# Nanobody mutants against a BON domain-containing protein

The target is a BON domain-containing protein from a Burkholderiales bacterium.

Target sequence: MNQANQLTPTPQKLREIANDIAKEAGISPGQVTIQANGNGGYTATVGGVSHSGSLKEVTDWARAEARRLAEESRSDDYGPGGM

Starting nanobody, numbered sequentially along the chain: QVQLQESGGGLVQAGGSLTLSCAVSGLTSSNYIVGWFRQAPGKEREFVAAIRWKDGDTYYTDSVKGRFTISRDNAKNTVFLQMNSLKPEDTAVYYCAAEYFYVAEPVSRADEYSYWGQGTQVTVSS

The two are predicted to dock like this:
Amino acid sequence: MNQANQLTPTPQKLREIANDIAKEAGISPGQVTIQANGNGGYTATVGGVSHSGSLKEVTDWARAEARRLAEESRSDDYGPGGM
Amino acid sequence: QVQLQESGGGLVQAGGSLTLSCAVSGLTSSNYIVGWFRQAPGKEREFVAAIRWKDGDTYYTDSVKGRFTISRDNAKNTVFLQMNSLKPEDTAVYYCAAEYFYVAEPVSRADEYSYWGQGTQVTVSS
Repeated sequence: MNQANQLTPTPQKLREIANDIAKEAGISPGQVTIQANGNGGYTATVGGVSHSGSLKEVTDWARAEARRLAEESRSDDYGPGGM
Repeated sequence: QVQLQESGGGLVQAGGSLTLSCAVSGLTSSNYIVGWFRQAPGKEREFVAAIRWKDGDTYYTDSVKGRFTISRDNAKNTVFLQMNSLKPEDTAVYYCAAEYFYVAEPVSRADEYSYWGQGTQVTVSS
């Protein structure tokens, strides 16, 4: 497998990934963003909270945070991530 | 949420064939790659094959090229691994996995995949 063939995602592709994360969690598409940060890393924002790292790190974080936000919006917030 | 369920494993003699299936649900777009990994006892998971949902582009580890074929049925959201000319070295638990294809870099790296099935055992006797 040659890593040189896996290009950095475009802003449009990052928006598609962010929208997919929001859709999976059941929150509004505008609540999840992912942007390249100019230093070879990425910053994800979910509901006003941000996390930076590799694309894998920020997508993992964003999925967890979006799920937590969705649970807080729908019901009692007594789960592990929403104390 | 993406969910994966493998089936089709079993016991087969060397030189035989099996087809594995992976039922996939919860894909929110065509941006996913779906792959097969395998794990023999006491070993790390190793890449077998993957298919890109959007265009059907395929990837194989060298040891299975010409023997295994990955394919999909979009109407049923199912990925198949046709395994021919099986060898005892192919004995493993086979796992189906999924991730966004821009996140799985390279597609052969198991720790880049977020969604996993439970696995199905393939045993090839000599």

All structures and outcomes here are computed rather than measured, so each ranking is only a prediction of binding.

## The helical face and the N-terminal loop

The first mutant puts phenylalanine in place of the nanobody's Ser29 and arginine in place of Tyr102, and ranks far worse than the starting design, our baseline. In CDR1, Ser29 hydrogen-bonds to target Asp20, while Tyr102 in CDR3 packs against target Pro9 and Lys13. The mutant cannot be placed confidently. Phenylalanine has no hydroxyl to offer, and arginine may be repelled by the lysine.

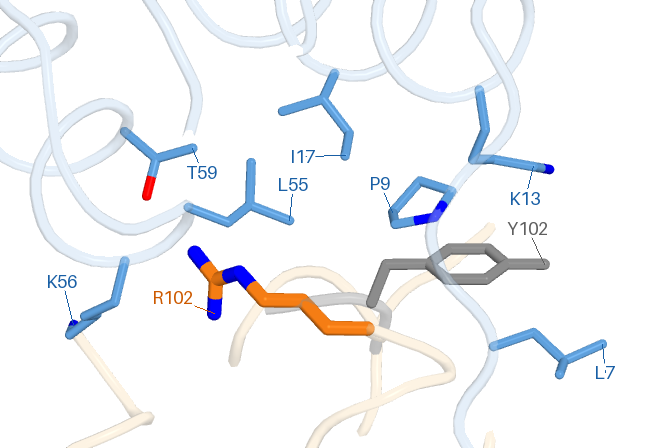
Arginine in place of Tyr102 near target Pro9 and Lys13, laid onto the baseline pose, with the old side chain gray, the new one orange and target residues blue. In every panel, a dashed line is a polar contact in that particular model; the text goes by what most predictions agree on, which may be fewer bonds.

Leucine in place of Ala104, tyrosine in place of Pro106 and glycine in place of Ser108 together outperform the baseline in silico. These CDR3 positions previously made little contact. Now the Leu104 backbone hydrogen-bonds to target Asn5, Tyr106 packs against target Ala4, and Gly108 grazes target Asn2. A closer fit along the target's N-terminal loop may explain the gain, and all three changes enter the baseline.

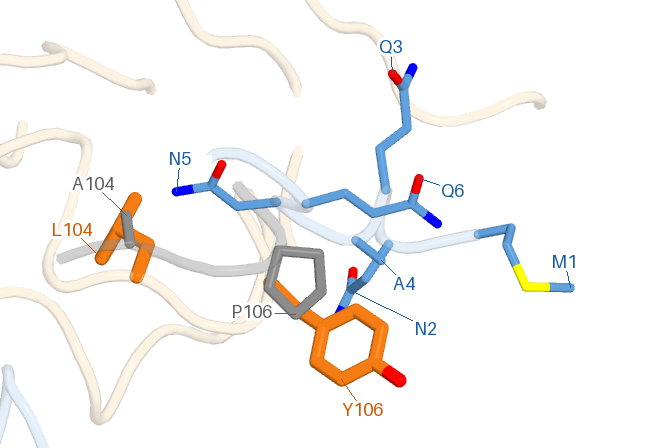
Tyrosine in place of Pro106 and leucine in place of Ala104, beside target Met1 to Gln6.

With leucine in place of Arg52 in CDR2 and asparagine in place of Ser114 in CDR3, the design ranks far lower. Arg52 only brushes target Leu7, and leucine makes no lasting contact. Position 114 switches its hydrogen bond from target Arg63 to Asp60. These small differences do not explain so large a drop.

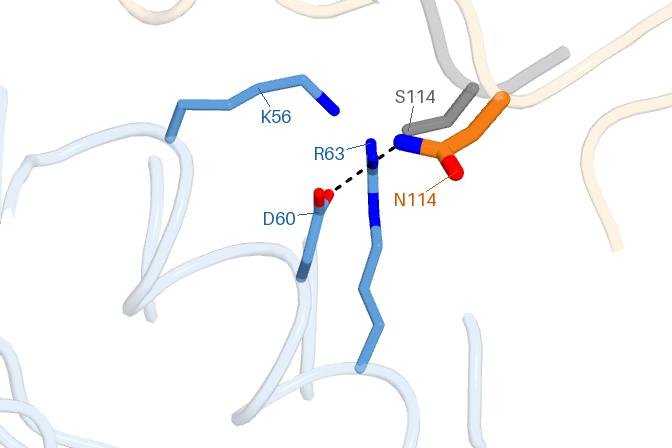
Asparagine in place of Ser114, near target Lys56, Asp60 and Arg63.

Arginine in place of Tyr32 and phenylalanine in place of Tyr102 also rank far worse. In the baseline, Tyr32 of CDR1 hydrogen-bonds to target Glu24, and Tyr102 lies against target Leu7, Thr8, Pro9 and Lys13. No reliable pose emerges, so the cost could come from either lost tyrosine.

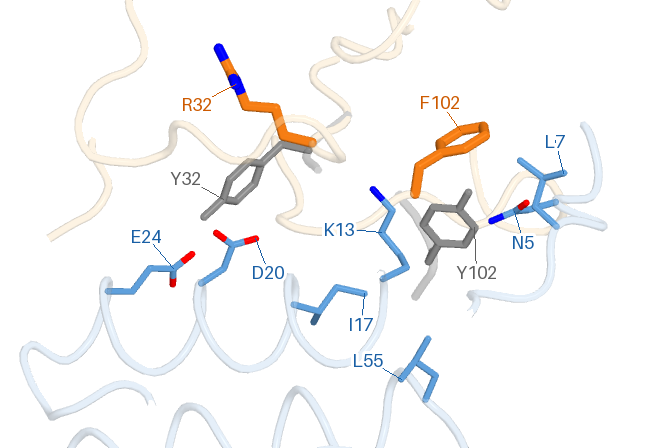
Phenylalanine in place of Tyr102 and arginine in place of Tyr32, laid onto the baseline pose near target Leu7, Lys13 and Glu24.

## Along CDR3 and its neighbors

Asparagine in place of both Arg109 and Ser114 ranks better and becomes the baseline. Arg109 had no steady partner, whereas Asn109 hydrogen-bonds to target Asn2. Asn114 again bonds to target Asp60, and packs against Arg63. Since Asn114 is tolerated here, the earlier drop probably came from replacing Arg52.

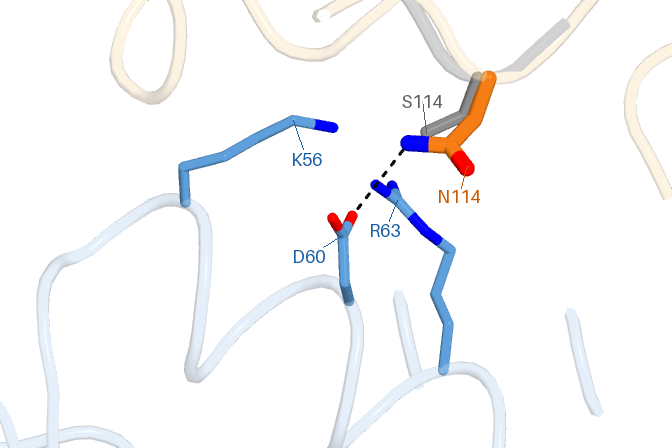
Asparagine in place of Ser114, beside target Asp60 and Arg63.

The next mutant has glutamine in place of Leu104, tryptophan in place of Glu105 and glutamine in place of Tyr115; it underperforms badly in silico. Leu104 and Glu105 hold target Asn5 through their backbones, and Tyr115 hydrogen-bonds to target Glu24. The mutant's placement is uncertain. Backbone bonds depend on loop shape, which the new side chains may disturb.

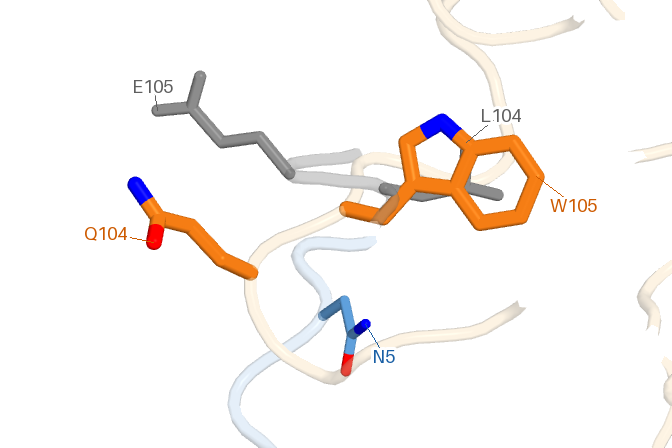
Glutamine in place of Leu104 and tryptophan in place of Glu105, laid onto the baseline pose by target Asn5.

Tyrosine in place of Ser29, with threonine in place of Tyr106, ranks far lower. The prediction settles on no dependable pose. A ring may be too large where Ser29 meets target Asp20, and threonine offers less surface than Tyr106 for packing against target Asn2 and Ala4.

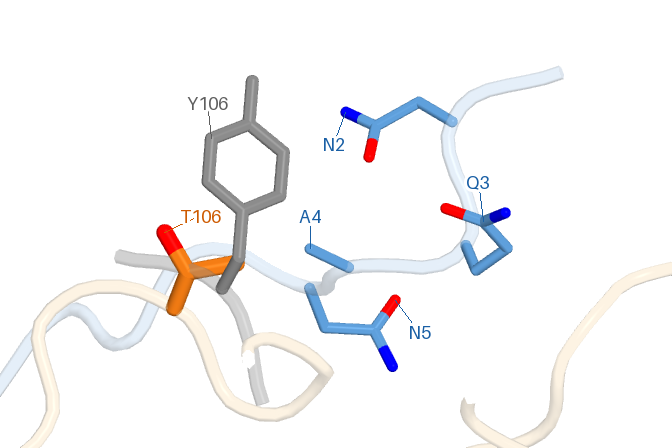
Threonine in place of Tyr106, near target Asn2 to Asn5.

Histidine in place of Ser29, glutamine in place of Leu104 and histidine in place of Asn114 rank far worse together. The original residues hydrogen-bond to target Asp20, Asn5 and Asp60 respectively, and the mutant has no trustworthy pose. Another ring at 29 accompanies a large drop, although Gln104 is also a repeat suspect.

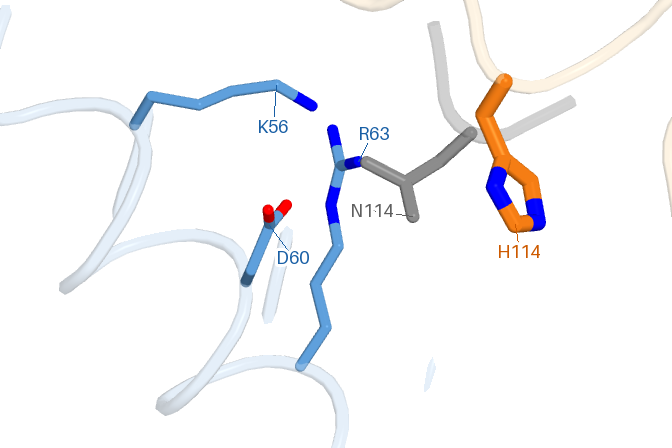
Histidine in place of Asn114, near target Lys56, Asp60 and Arg63.

With arginine in place of Lys54 and tryptophan in place of Tyr106, the mutant ranks lower. Arginine keeps a positive CDR2 charge close to target Lys13. Tryptophan packs against target Gln3 instead of Asn2 and Ala4, while the nanobody's Tyr59, Phe101 and Tyr102 each lose some packing on that loop. The larger ring may unsettle the fit.

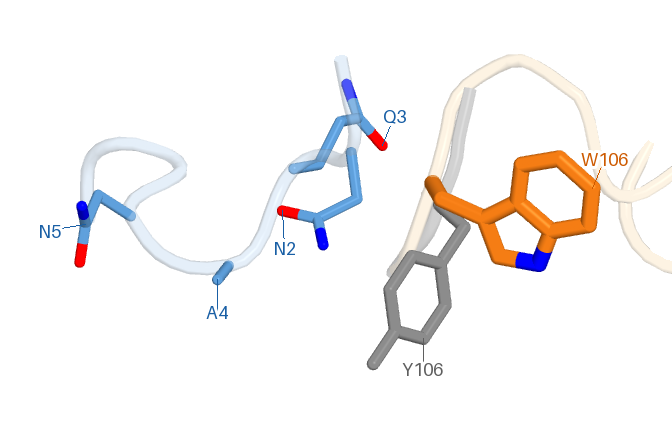
Tryptophan in place of Tyr106, alongside target Asn2, Gln3 and Ala4.

Phenylalanine in place of Tyr59 and tyrosine in place of Val103 underperform by a wide margin in silico. Tyr59 in CDR2 rests on target Gln3, and Val103 fits against Leu55, Lys56 and Thr59 of a target helix. The mutant cannot be positioned with confidence, perhaps because valine's niche is too tight for a ring.

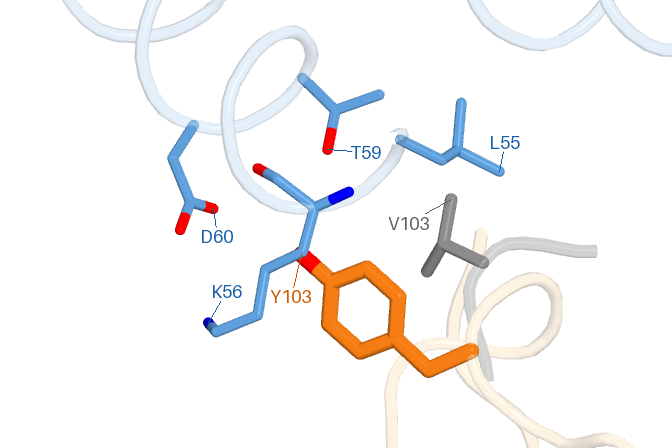
Tyrosine in place of Val103, near target Leu55, Lys56 and Thr59.

Glutamate in place of Tyr59, combined with lysine in place of Val107, ranks far worse. Both positions keep their contacts with target Gln3, through packing and a backbone hydrogen bond respectively, so local contacts do not explain the result. Farther away, the nanobody's Asn31 loses its bonds to target Lys13 and Asp20, and Tyr100 its bond to target Glu24.

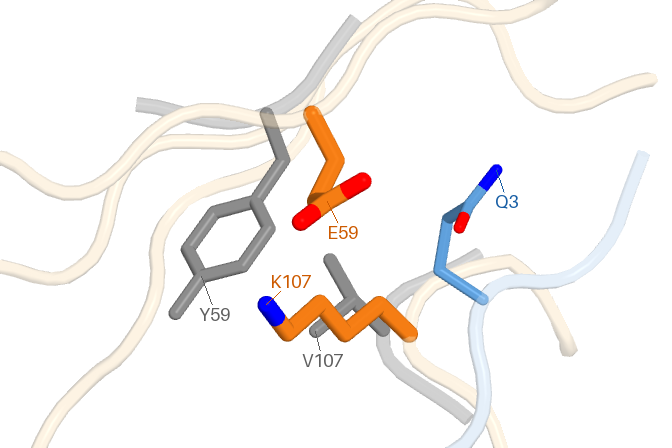
Glutamate in place of Tyr59 and lysine in place of Val107, beside target Gln3.

## The helix from Lys13 to Glu24

A mutant with tyrosine in place of Thr28, arginine in place of Tyr32 and glutamate in place of Tyr115 ranks far lower. Arg32 forms a salt bridge with target Glu24. However, Tyr28 gives up threonine's hold on target Asp20 and Lys23, and Glu115 loses the bond to target Glu24, whose charge it now shares. The salt bridge apparently cannot offset these losses.

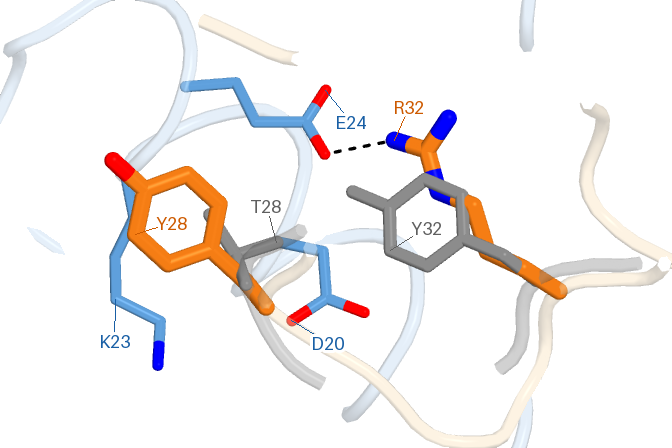
Tyrosine in place of Thr28 and arginine in place of Tyr32, near target Asp20, Lys23 and Glu24.

Serine in place of Lys54 and leucine in place of Tyr100 outperform the baseline in silico, and both are carried forward. Serine removes the like charge near target Lys13. In CDR3, Tyr100 touched target Ile17, Asp20, Ile21, Glu24, Thr59 and Arg63, whereas leucine packs only against Asp20. Meanwhile, the nanobody's Asn31 gains a bond to target Glu16, and Tyr102 reaches target Ile17. Reduced repulsion, better seating or both could be responsible.

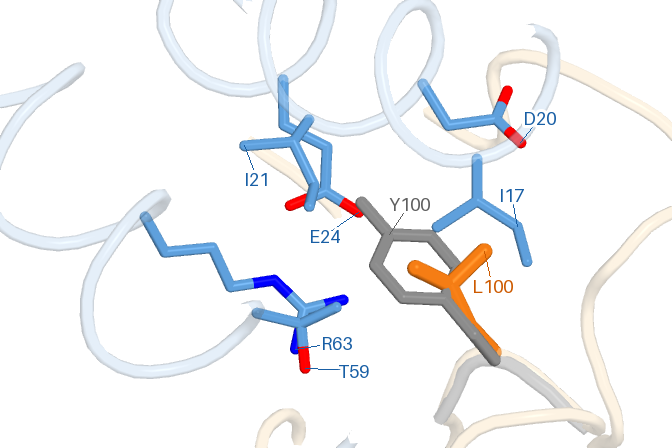
Leucine in place of Tyr100, among target Ile17, Asp20, Ile21, Glu24, Thr59 and Arg63.

Histidine in place of Asn31, asparagine in place of Tyr32 and histidine in place of Gly108 rank far worse. Asn31 hydrogen-bonds to target Lys13, Glu16 and Asp20; histidine adds packing but keeps only the Glu16 bond. The shorter Asn32 no longer reaches target Glu24. His108 engages target Met1 and Asn2, seemingly too little to repay CDR1's lost bonds.

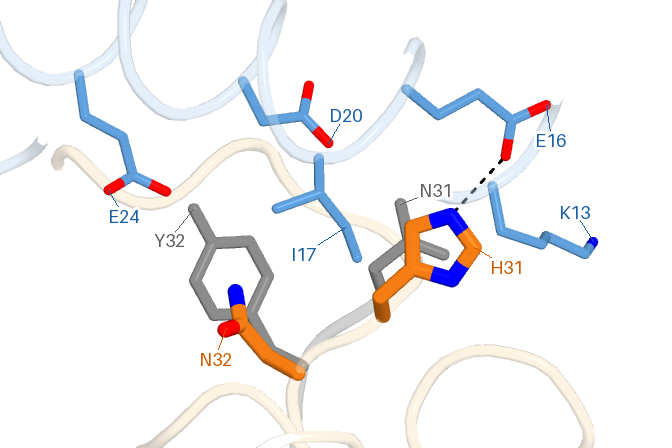
Histidine in place of Asn31 and asparagine in place of Tyr32, facing target Lys13, Glu16, Asp20 and Glu24.

Tyrosine in place of Asn31 and lysine in place of Tyr102 leave the design ranking far lower. No convincing pose is found. Tyrosine probably cannot reproduce Asn31's compact bonding to the helix, and lysine brings a positive charge toward target Lys13, where the ring had packed.

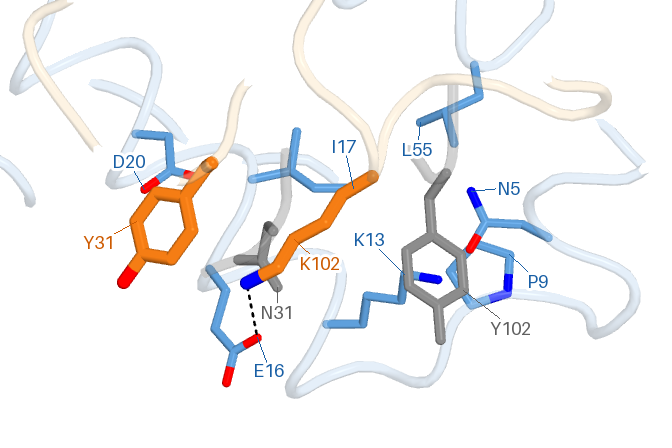
Lysine in place of Tyr102 and tyrosine in place of Asn31, near target Pro9, Lys13, Glu16 and Asp20.

## CDR2 and CDR3 around the N-terminal loop

With isoleucine in place of Arg52 and phenylalanine in place of Tyr102, the mutant underperforms heavily in silico. Phenylalanine keeps tyrosine's packing partners, and isoleucine loses only a faint touch on target Leu7, so contacts leave the drop unexplained. Arg52 may support the nanobody's own loops, though Tyr102's hydroxyl could also matter.

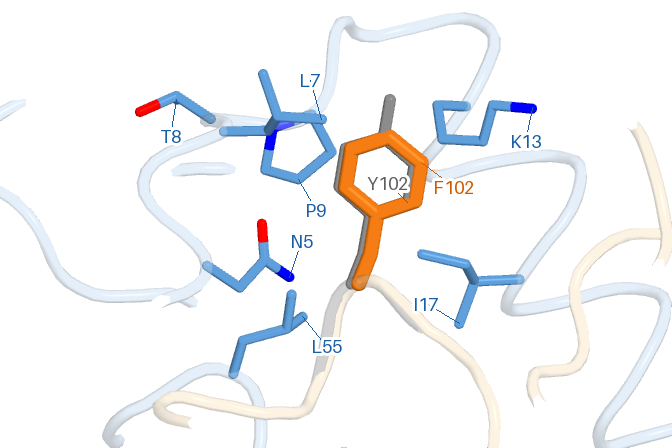
Phenylalanine in place of Tyr102, among target Leu7, Thr8, Pro9, Lys13 and Ile17.

Arginine in place of Tyr59, methionine in place of Leu104 and tyrosine in place of Glu112 rank far worse. Positions 59 and 104 let go of target Gln3 and Asn5. Tyr112 only skims target Lys56, which Glu112 held by packing and a backbone hydrogen bond. The pose shifts and Asn31 loses its bonds to target Glu16 and Asp20, suggesting that these CDR2 and CDR3 contacts help orient the whole nanobody.

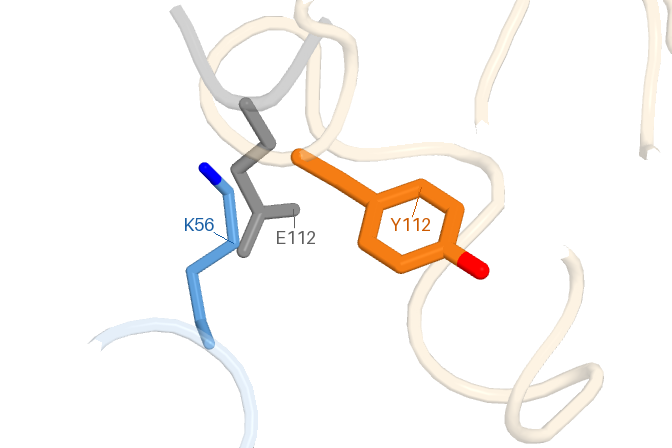
Tyrosine in place of Glu112, beside target Lys56.

## What the target asks of a binder

The best design carries Ser54, Leu100, Leu104, Tyr106, Gly108, Asn109 and Asn114. It ranks far higher than the start, with a confidently predicted interface.

Final sequence: QVQLQESGGGLVQAGGSLTLSCAVSGLTSSNYIVGWFRQAPGKEREFVAAIRWSDGDTYYTDSVKGRFTISRDNAKNTVFLQMNSLKPEDTAVYYCAAELFYVLEYVGNADEYNYWGQGTQVTVSS

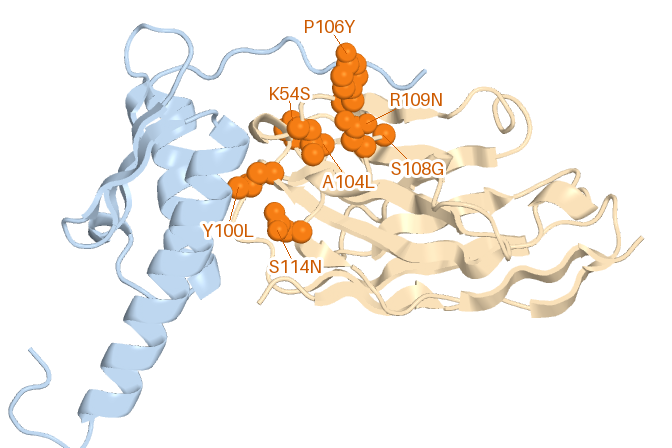
The final complex, with the target pale blue, the nanobody pale orange and side chains that differ from the start as orange spheres.

The predictions favor small polar side chains at nanobody positions 28, 29 and 31, bonding to target Asp20, with Asn31 also reaching Lys13 and Glu16. Tyrosines at 32 and 115 suit target Glu24. In CDR3, they favor leucine at 100, tyrosine at 102 between the target's loop and helix, and compact valine at 103 against target Leu55, Lys56 and Thr59.

Phe101 and residues 104 to 108 follow the target's N-terminal loop, largely through backbone hydrogen bonds, supported by packing from Tyr106 and Tyr59. The nanobody's Glu112, Asn114 and Glu99 meet target Lys56, Asp60 and Arg63 respectively.

The predictions disfavor rings at 28, 29, 31 and 103, positive charge near target Lys13, and hydrophobic replacements for the nanobody's Arg52, despite its scant contact. Because every mutant combines changes, these preferences for single positions remain inferences.